# A nanobody against a KTSC domain-containing protein

The starting design is a nanobody that sits across a helix and a neighbouring strand of a KTSC domain-containing protein from *Agrilactobacillus composti*.

Target: MIQLIELKLLSQSGNIVTYEFIVESEQRGQVQYNFESGQYRVEQQTITKYPTSYLVHLIAKLAEFSNLNQFPNSYTIAWY

Starting design: QVQLVESGGGLVQAGDSLRLSCAASGLDSSNSIMGWFRQAPGREREFVASILYSGETTYGTDSVKGRFAISRDNAKNTMYLQMNSLKPEDTAVYYCAALSFDSGGWGRMYWGQGTQVTVSS

Binder residues F37, F47, L99 and M109 cover the helical face around target L55, V56, I59 and A60. The binder's CDR3 loop follows target strand Q39–R41, while CDR1 and CDR2 meet target T52 and S53.

All structures and outcomes here are computed predictions, untested by experiment. Each candidate is built on and compared with the reference, the best design so far. Residues belong to the binder unless marked as the target's.

## CDR3 and the target strand

What is the expected affinity change for L52T/F101L/G107M?

Prediction: None to speak of. M107 keeps the backbone hydrogen bond to target Y40 and adds packing against target Y40, V42 and L55. L101 loses the phenylalanine's contacts, perhaps cancelling that gain. The reference stays.

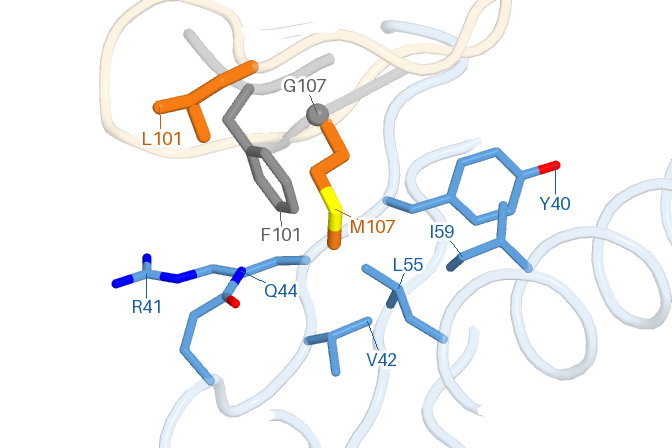
G107M and F101L near target Y40, V42 and L55, with old side chains gray, new ones orange and target residues blue. Each close-up shows one of several predicted models, with close polar atoms joined by dashes; a bond that most other predictions lack is treated as absent in the text.

Would the binder bind better or worse after T58P/G105P/W106Y?

Prediction: Worse, apparently. W106 ordinarily lies against target Q32 and Q39–R41, but this candidate cannot be placed reliably. The smaller ring or either backbone-restricting proline could be responsible.

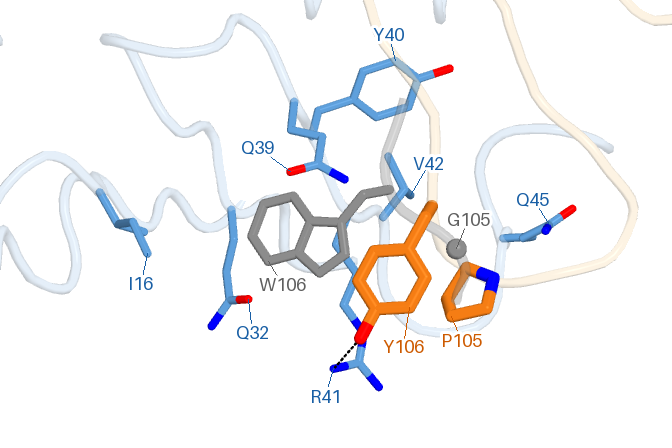
W106Y and G105P near target Q32, Q39, Y40 and R41.

Does T58V retain, exceed or fall short of the reference's binding?

Prediction: It retains it. Valine resembles threonine in shape and also rests against target S53, suggesting that the hydroxyl is dispensable. The reference is unchanged.

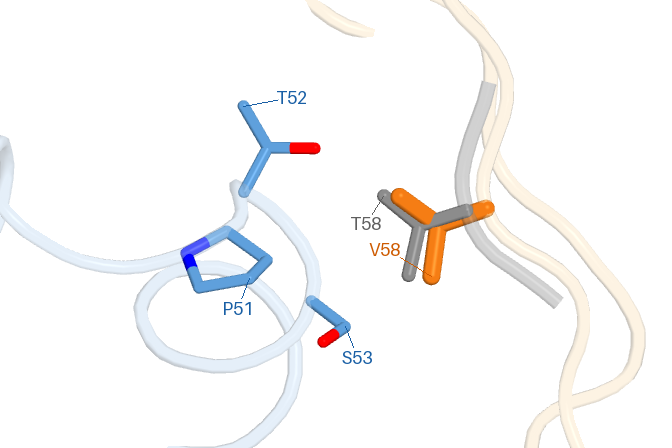
T58V beside target P51, T52 and S53.

Would G105E/W106I/G107W hurt the binder's grip?

Prediction: No, binding should hold steady. E105 hydrogen-bonds to the backbone of target V42 and Q44, and W107 covers target V42, L55 and I59. Positions 99, 100, 101 and 106 lose contact with target Y40, plausibly offsetting this. The candidate is not adopted.

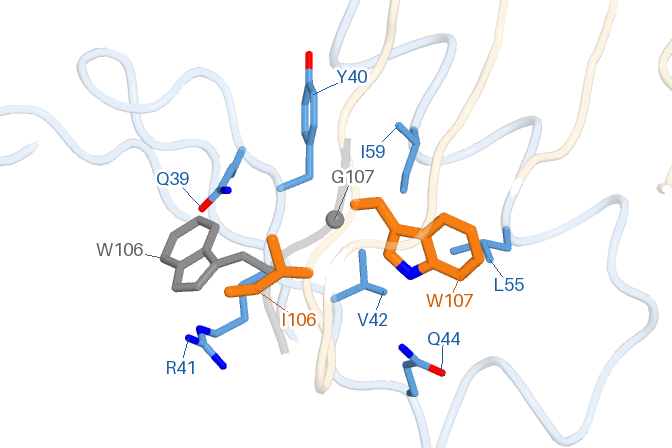
G107W and W106I near target Q39, R41, V42, L55 and I59.

How does L99Q/F101Y/R108H affect the thermodynamic favourability of binding?

Prediction: It drops sharply. In the reference, L99 nestles against target Y40, L55 and I59. A polar amide probably suits that hydrophobic patch poorly, but with three replacements and no dependable structure, the cause is uncertain.

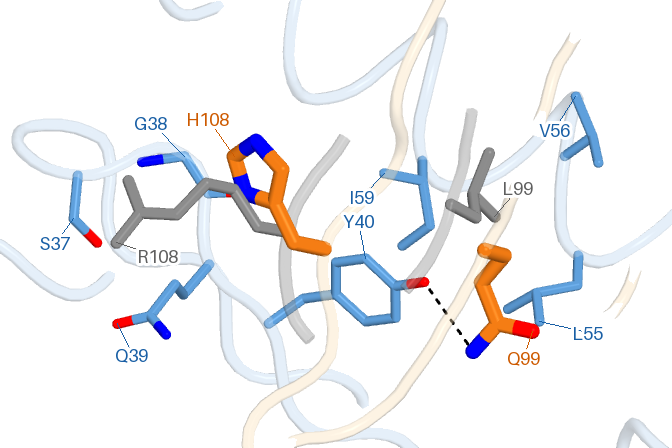
L99Q and R108H near target S37, Y40, L55 and I59.

## The loops around target T52 and Y40

What affinity change is expected from L52S?

Prediction: An increase. Leucine presses against target T52, whereas serine only grazes it. A small polar residue may relieve crowding, though no new contact explains the gain. This becomes the reference.

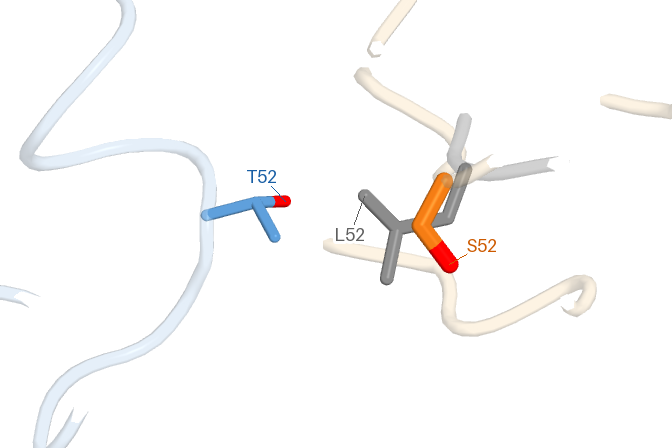
L52S beside target T52.

Would binding be better or worse after I33L/S52A/G105S?

Prediction: Worse. L33 reaches beyond target T52 to target L55 and V56, while positions 52 and 105 stay at the fringe. These contacts do not explain the decline.

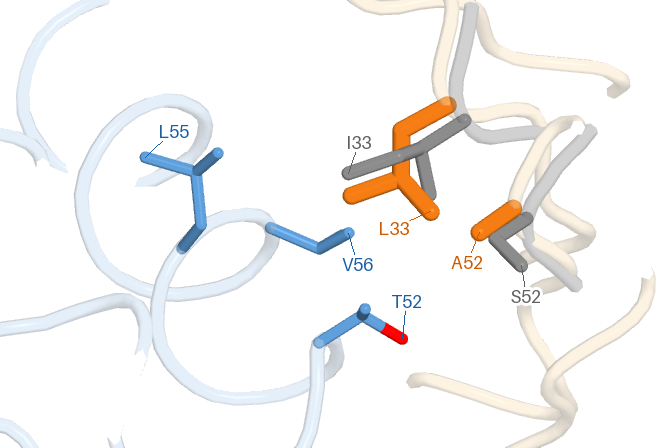
I33L and S52A near target T52, L55 and V56.

Does S32A/T57P/G104T match, exceed or fall short of the reference's binding?

Prediction: It exceeds it, and all three replacements are kept. Positions 32 and 57 still make no lasting contact, and T104 preserves a backbone hydrogen bond to target R41. New hydrogen bonds join S50 to target S53 and R108 to target Y40, perhaps because the loops are held in a more suitable shape.

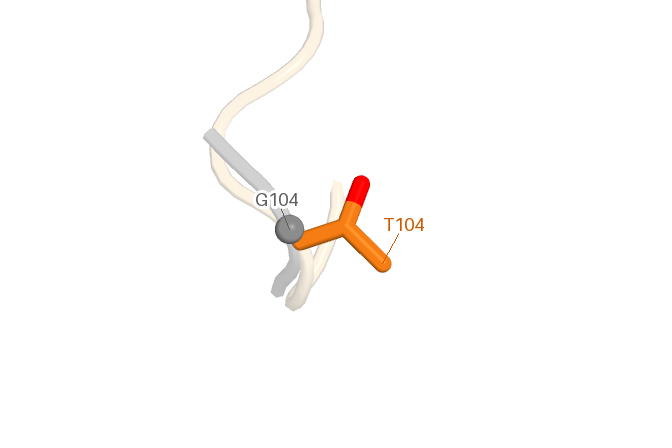
G104T, with no target residue near enough to draw.

Would I33L/I51S/F101Y loosen the binder's hold?

Prediction: Yes, it would weaken binding. L33 again extends its reach, but Y101 gives up target Q44 and L55, and S100 and R108 lose their backbone hydrogen bonds to target Y40. The added hydroxyl may fit poorly, or S51 may unsettle the nanobody's own packing.

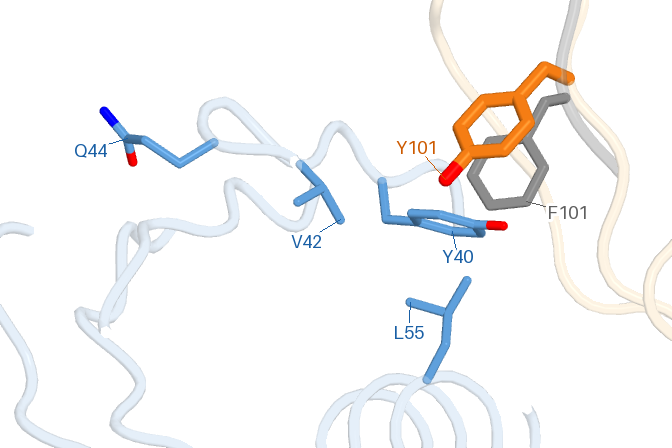
F101Y near target Y40, Q44 and L55.

How is the favourability of binding affected by S50R/L99I/S100T?

Prediction: It falls steeply. The reference's S50 hydrogen-bonds to target T52 and S53, where arginine may be too bulky. Branching close to the backbone at 99 and 100 could also disturb CDR3. No trustworthy arrangement emerges to settle the matter.

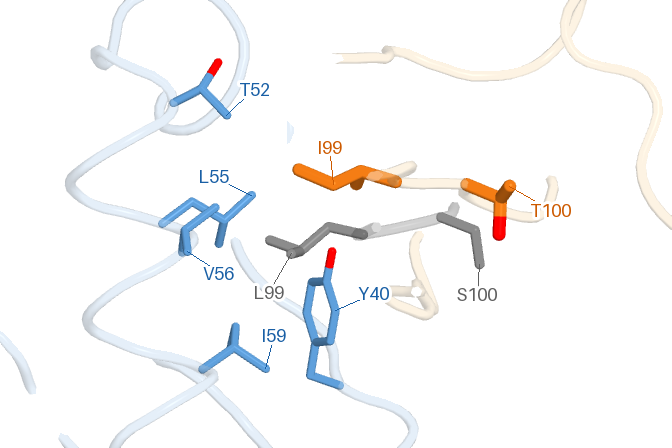
L99I and S100T near target Y40, L55, V56 and I59.

What should T104S do to affinity?

Prediction: Very little. The backbone hydrogen bond to target R41 survives, although R108 stops leaning on target Q39. Threonine's methyl group seems to matter little, and the reference keeps T104.

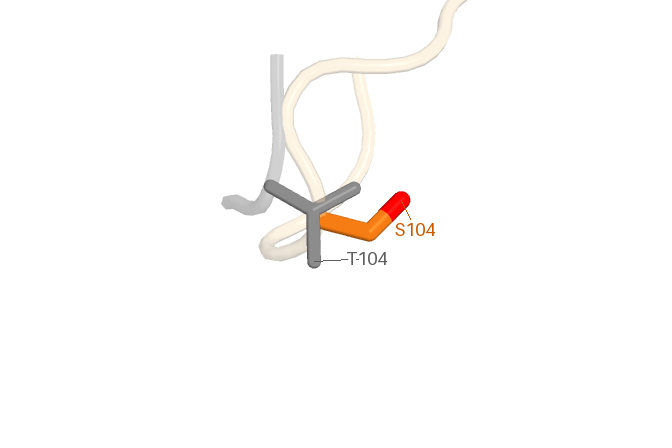
T104S, with no target residue close enough to show.

Would the nanobody bind better or worse with S100M?

Prediction: Worse. Both residues make a backbone hydrogen bond to target Y40, so the contacts offer no explanation. The loop may simply lack room for a long side chain.

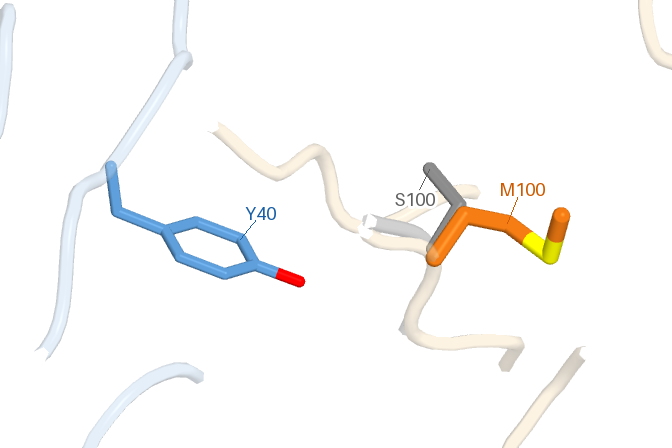
S100M beside target Y40.

Does S52Q/E56W/G107W retain, surpass or fall short of the reference's binding?

Prediction: It falls far short. Q52 puts bulk back against target T52, W56 finds no steady partner, and W107 lies against target Y40, V42 and L55. Hydrogen bonds from S50 to target S53 and from S100 to target Y40 disappear, suggesting that the larger residues together displace the loops.

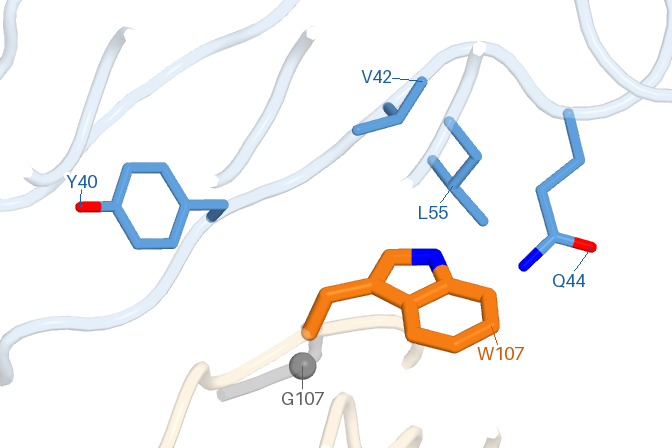
G107W near target Y40, V42 and L55.

Would I33L/S50N/F101Y hurt the grip on the target?

Prediction: Yes, severely. N50 keeps serine's hydrogen bonds and adds packing against target S53 and V56. However, Y101 loses target Q44 and L55, and although it hydrogen-bonds to target Y40, S100 and R108 no longer do. Both candidates containing I33L/F101Y share these losses, which casts suspicion on that pair.

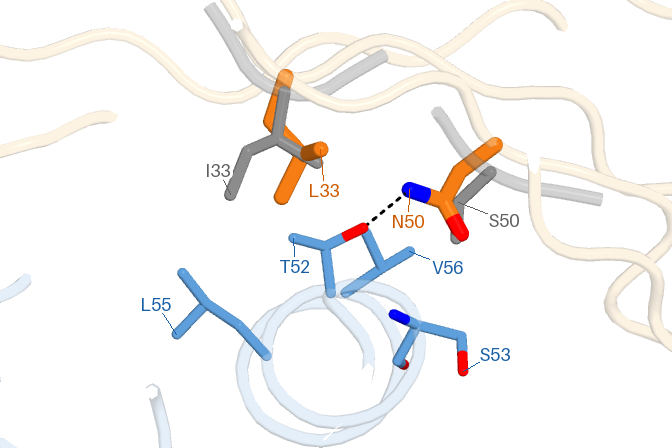
S50N and I33L near target T52, S53 and V56.

## The helical face and the interface rim

What is the expected affinity change for Y53R?

Prediction: An increase, and the replacement is carried forward. Tyrosine has no stable target contact, and arginine only brushes target Q44. A flexible, charged side chain may suit this polar rim, though so faint a contact explains little.

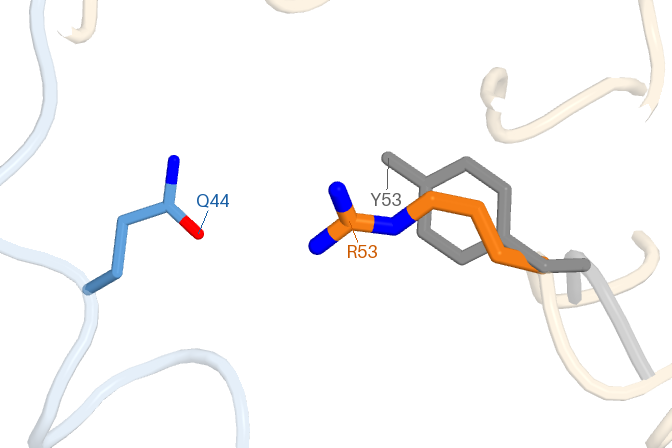
Y53R near target Q44.

How is affinity expected to change with M109H?

Prediction: It decreases greatly. Both side chains touch target I59 and A60, but a rigid, polar imidazole probably fits this nonpolar surface less well than pliable methionine.

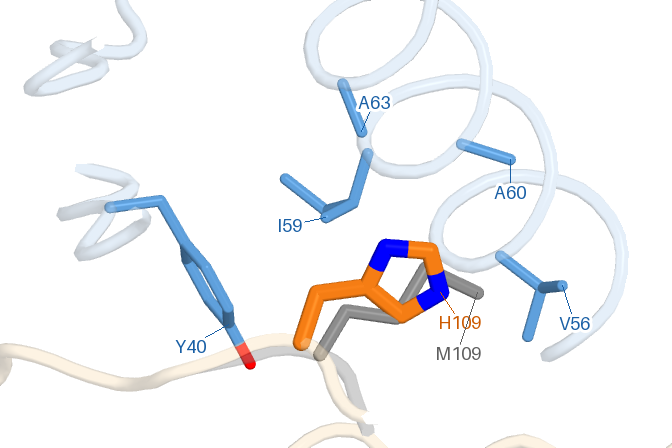
M109H near target V56, I59, A60 and A63.

Would the binder bind better or worse after D28N/T58V/S100A?

Prediction: Better, making this the reference. Position 28 remains without steady contact, and V58 keeps threonine's packing against target P51 and S53. A100 loses the bond to target Y40 and F101 leaves target L55, but D102 and T104 gain hydrogen bonds to target Q39. CDR3 may have resettled favourably, though no single replacement can be credited.

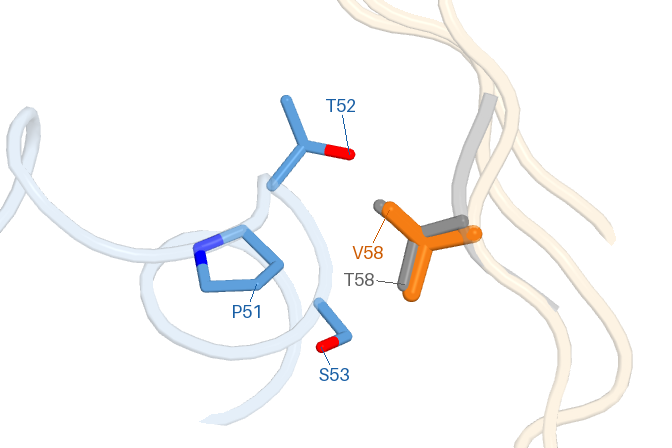
T58V near target P51, T52 and S53.

Does G105D/R108T/M109R retain, exceed or fall short of the reference's binding?

Prediction: It falls far short. D105 gains a salt bridge to target R41, and R109 hydrogen-bonds to target Y33 and G38. Yet T108 loses the bond to target S37, and D102 and T104 release target Q39. Those losses, along with a charge beside hydrophobic target I59, may outweigh the gains.

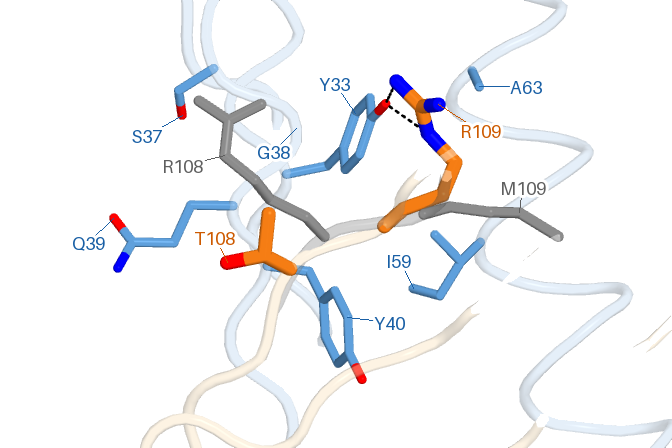
M109R and R108T near target Y33, S37, Q39 and I59.

## The whole interface

The best design carries D28N/S32A/L52S/Y53R/T57P/T58V/S100A/G104T and is predicted to bind far better than the starting design.

Final design: QVQLVESGGGLVQAGDSLRLSCAASGLNSSNAIMGWFRQAPGREREFVASISRSGEPVYGTDSVKGRFAISRDNAKNTMYLQMNSLKPEDTAVYYCAALAFDSTGWGRMYWGQGTQVTVSS

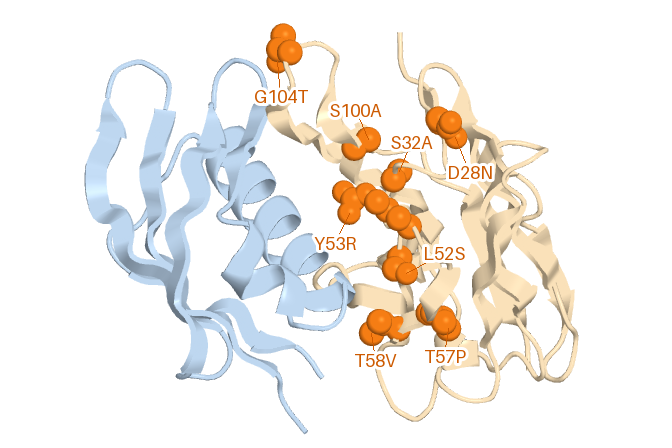
The final complex, with the target pale blue, the binder pale orange and side chains that differ from the start as orange spheres.

The predictions favour hydrophobic cover for the target helix, supplied by F37, F47, L99 and M109. Along the strand, they favour aromatic W106 against target Q39–R41, backbone pairing between G107 and target Y40, and hydrogen bonds from polar D102 and T104 to target Q39 and from R108 to target S37. They also prefer small residues at 50, 52 and 100, and arginine over tyrosine at 53.

The clearest things to avoid are histidine at 109, methionine at 100 and leucine at 52. I33L, F101Y and polar residues at 99 are suspect, but appear only alongside other replacements. Extra contacts alone do not ensure better predicted binding, especially when existing hydrogen bonds to the strand are lost.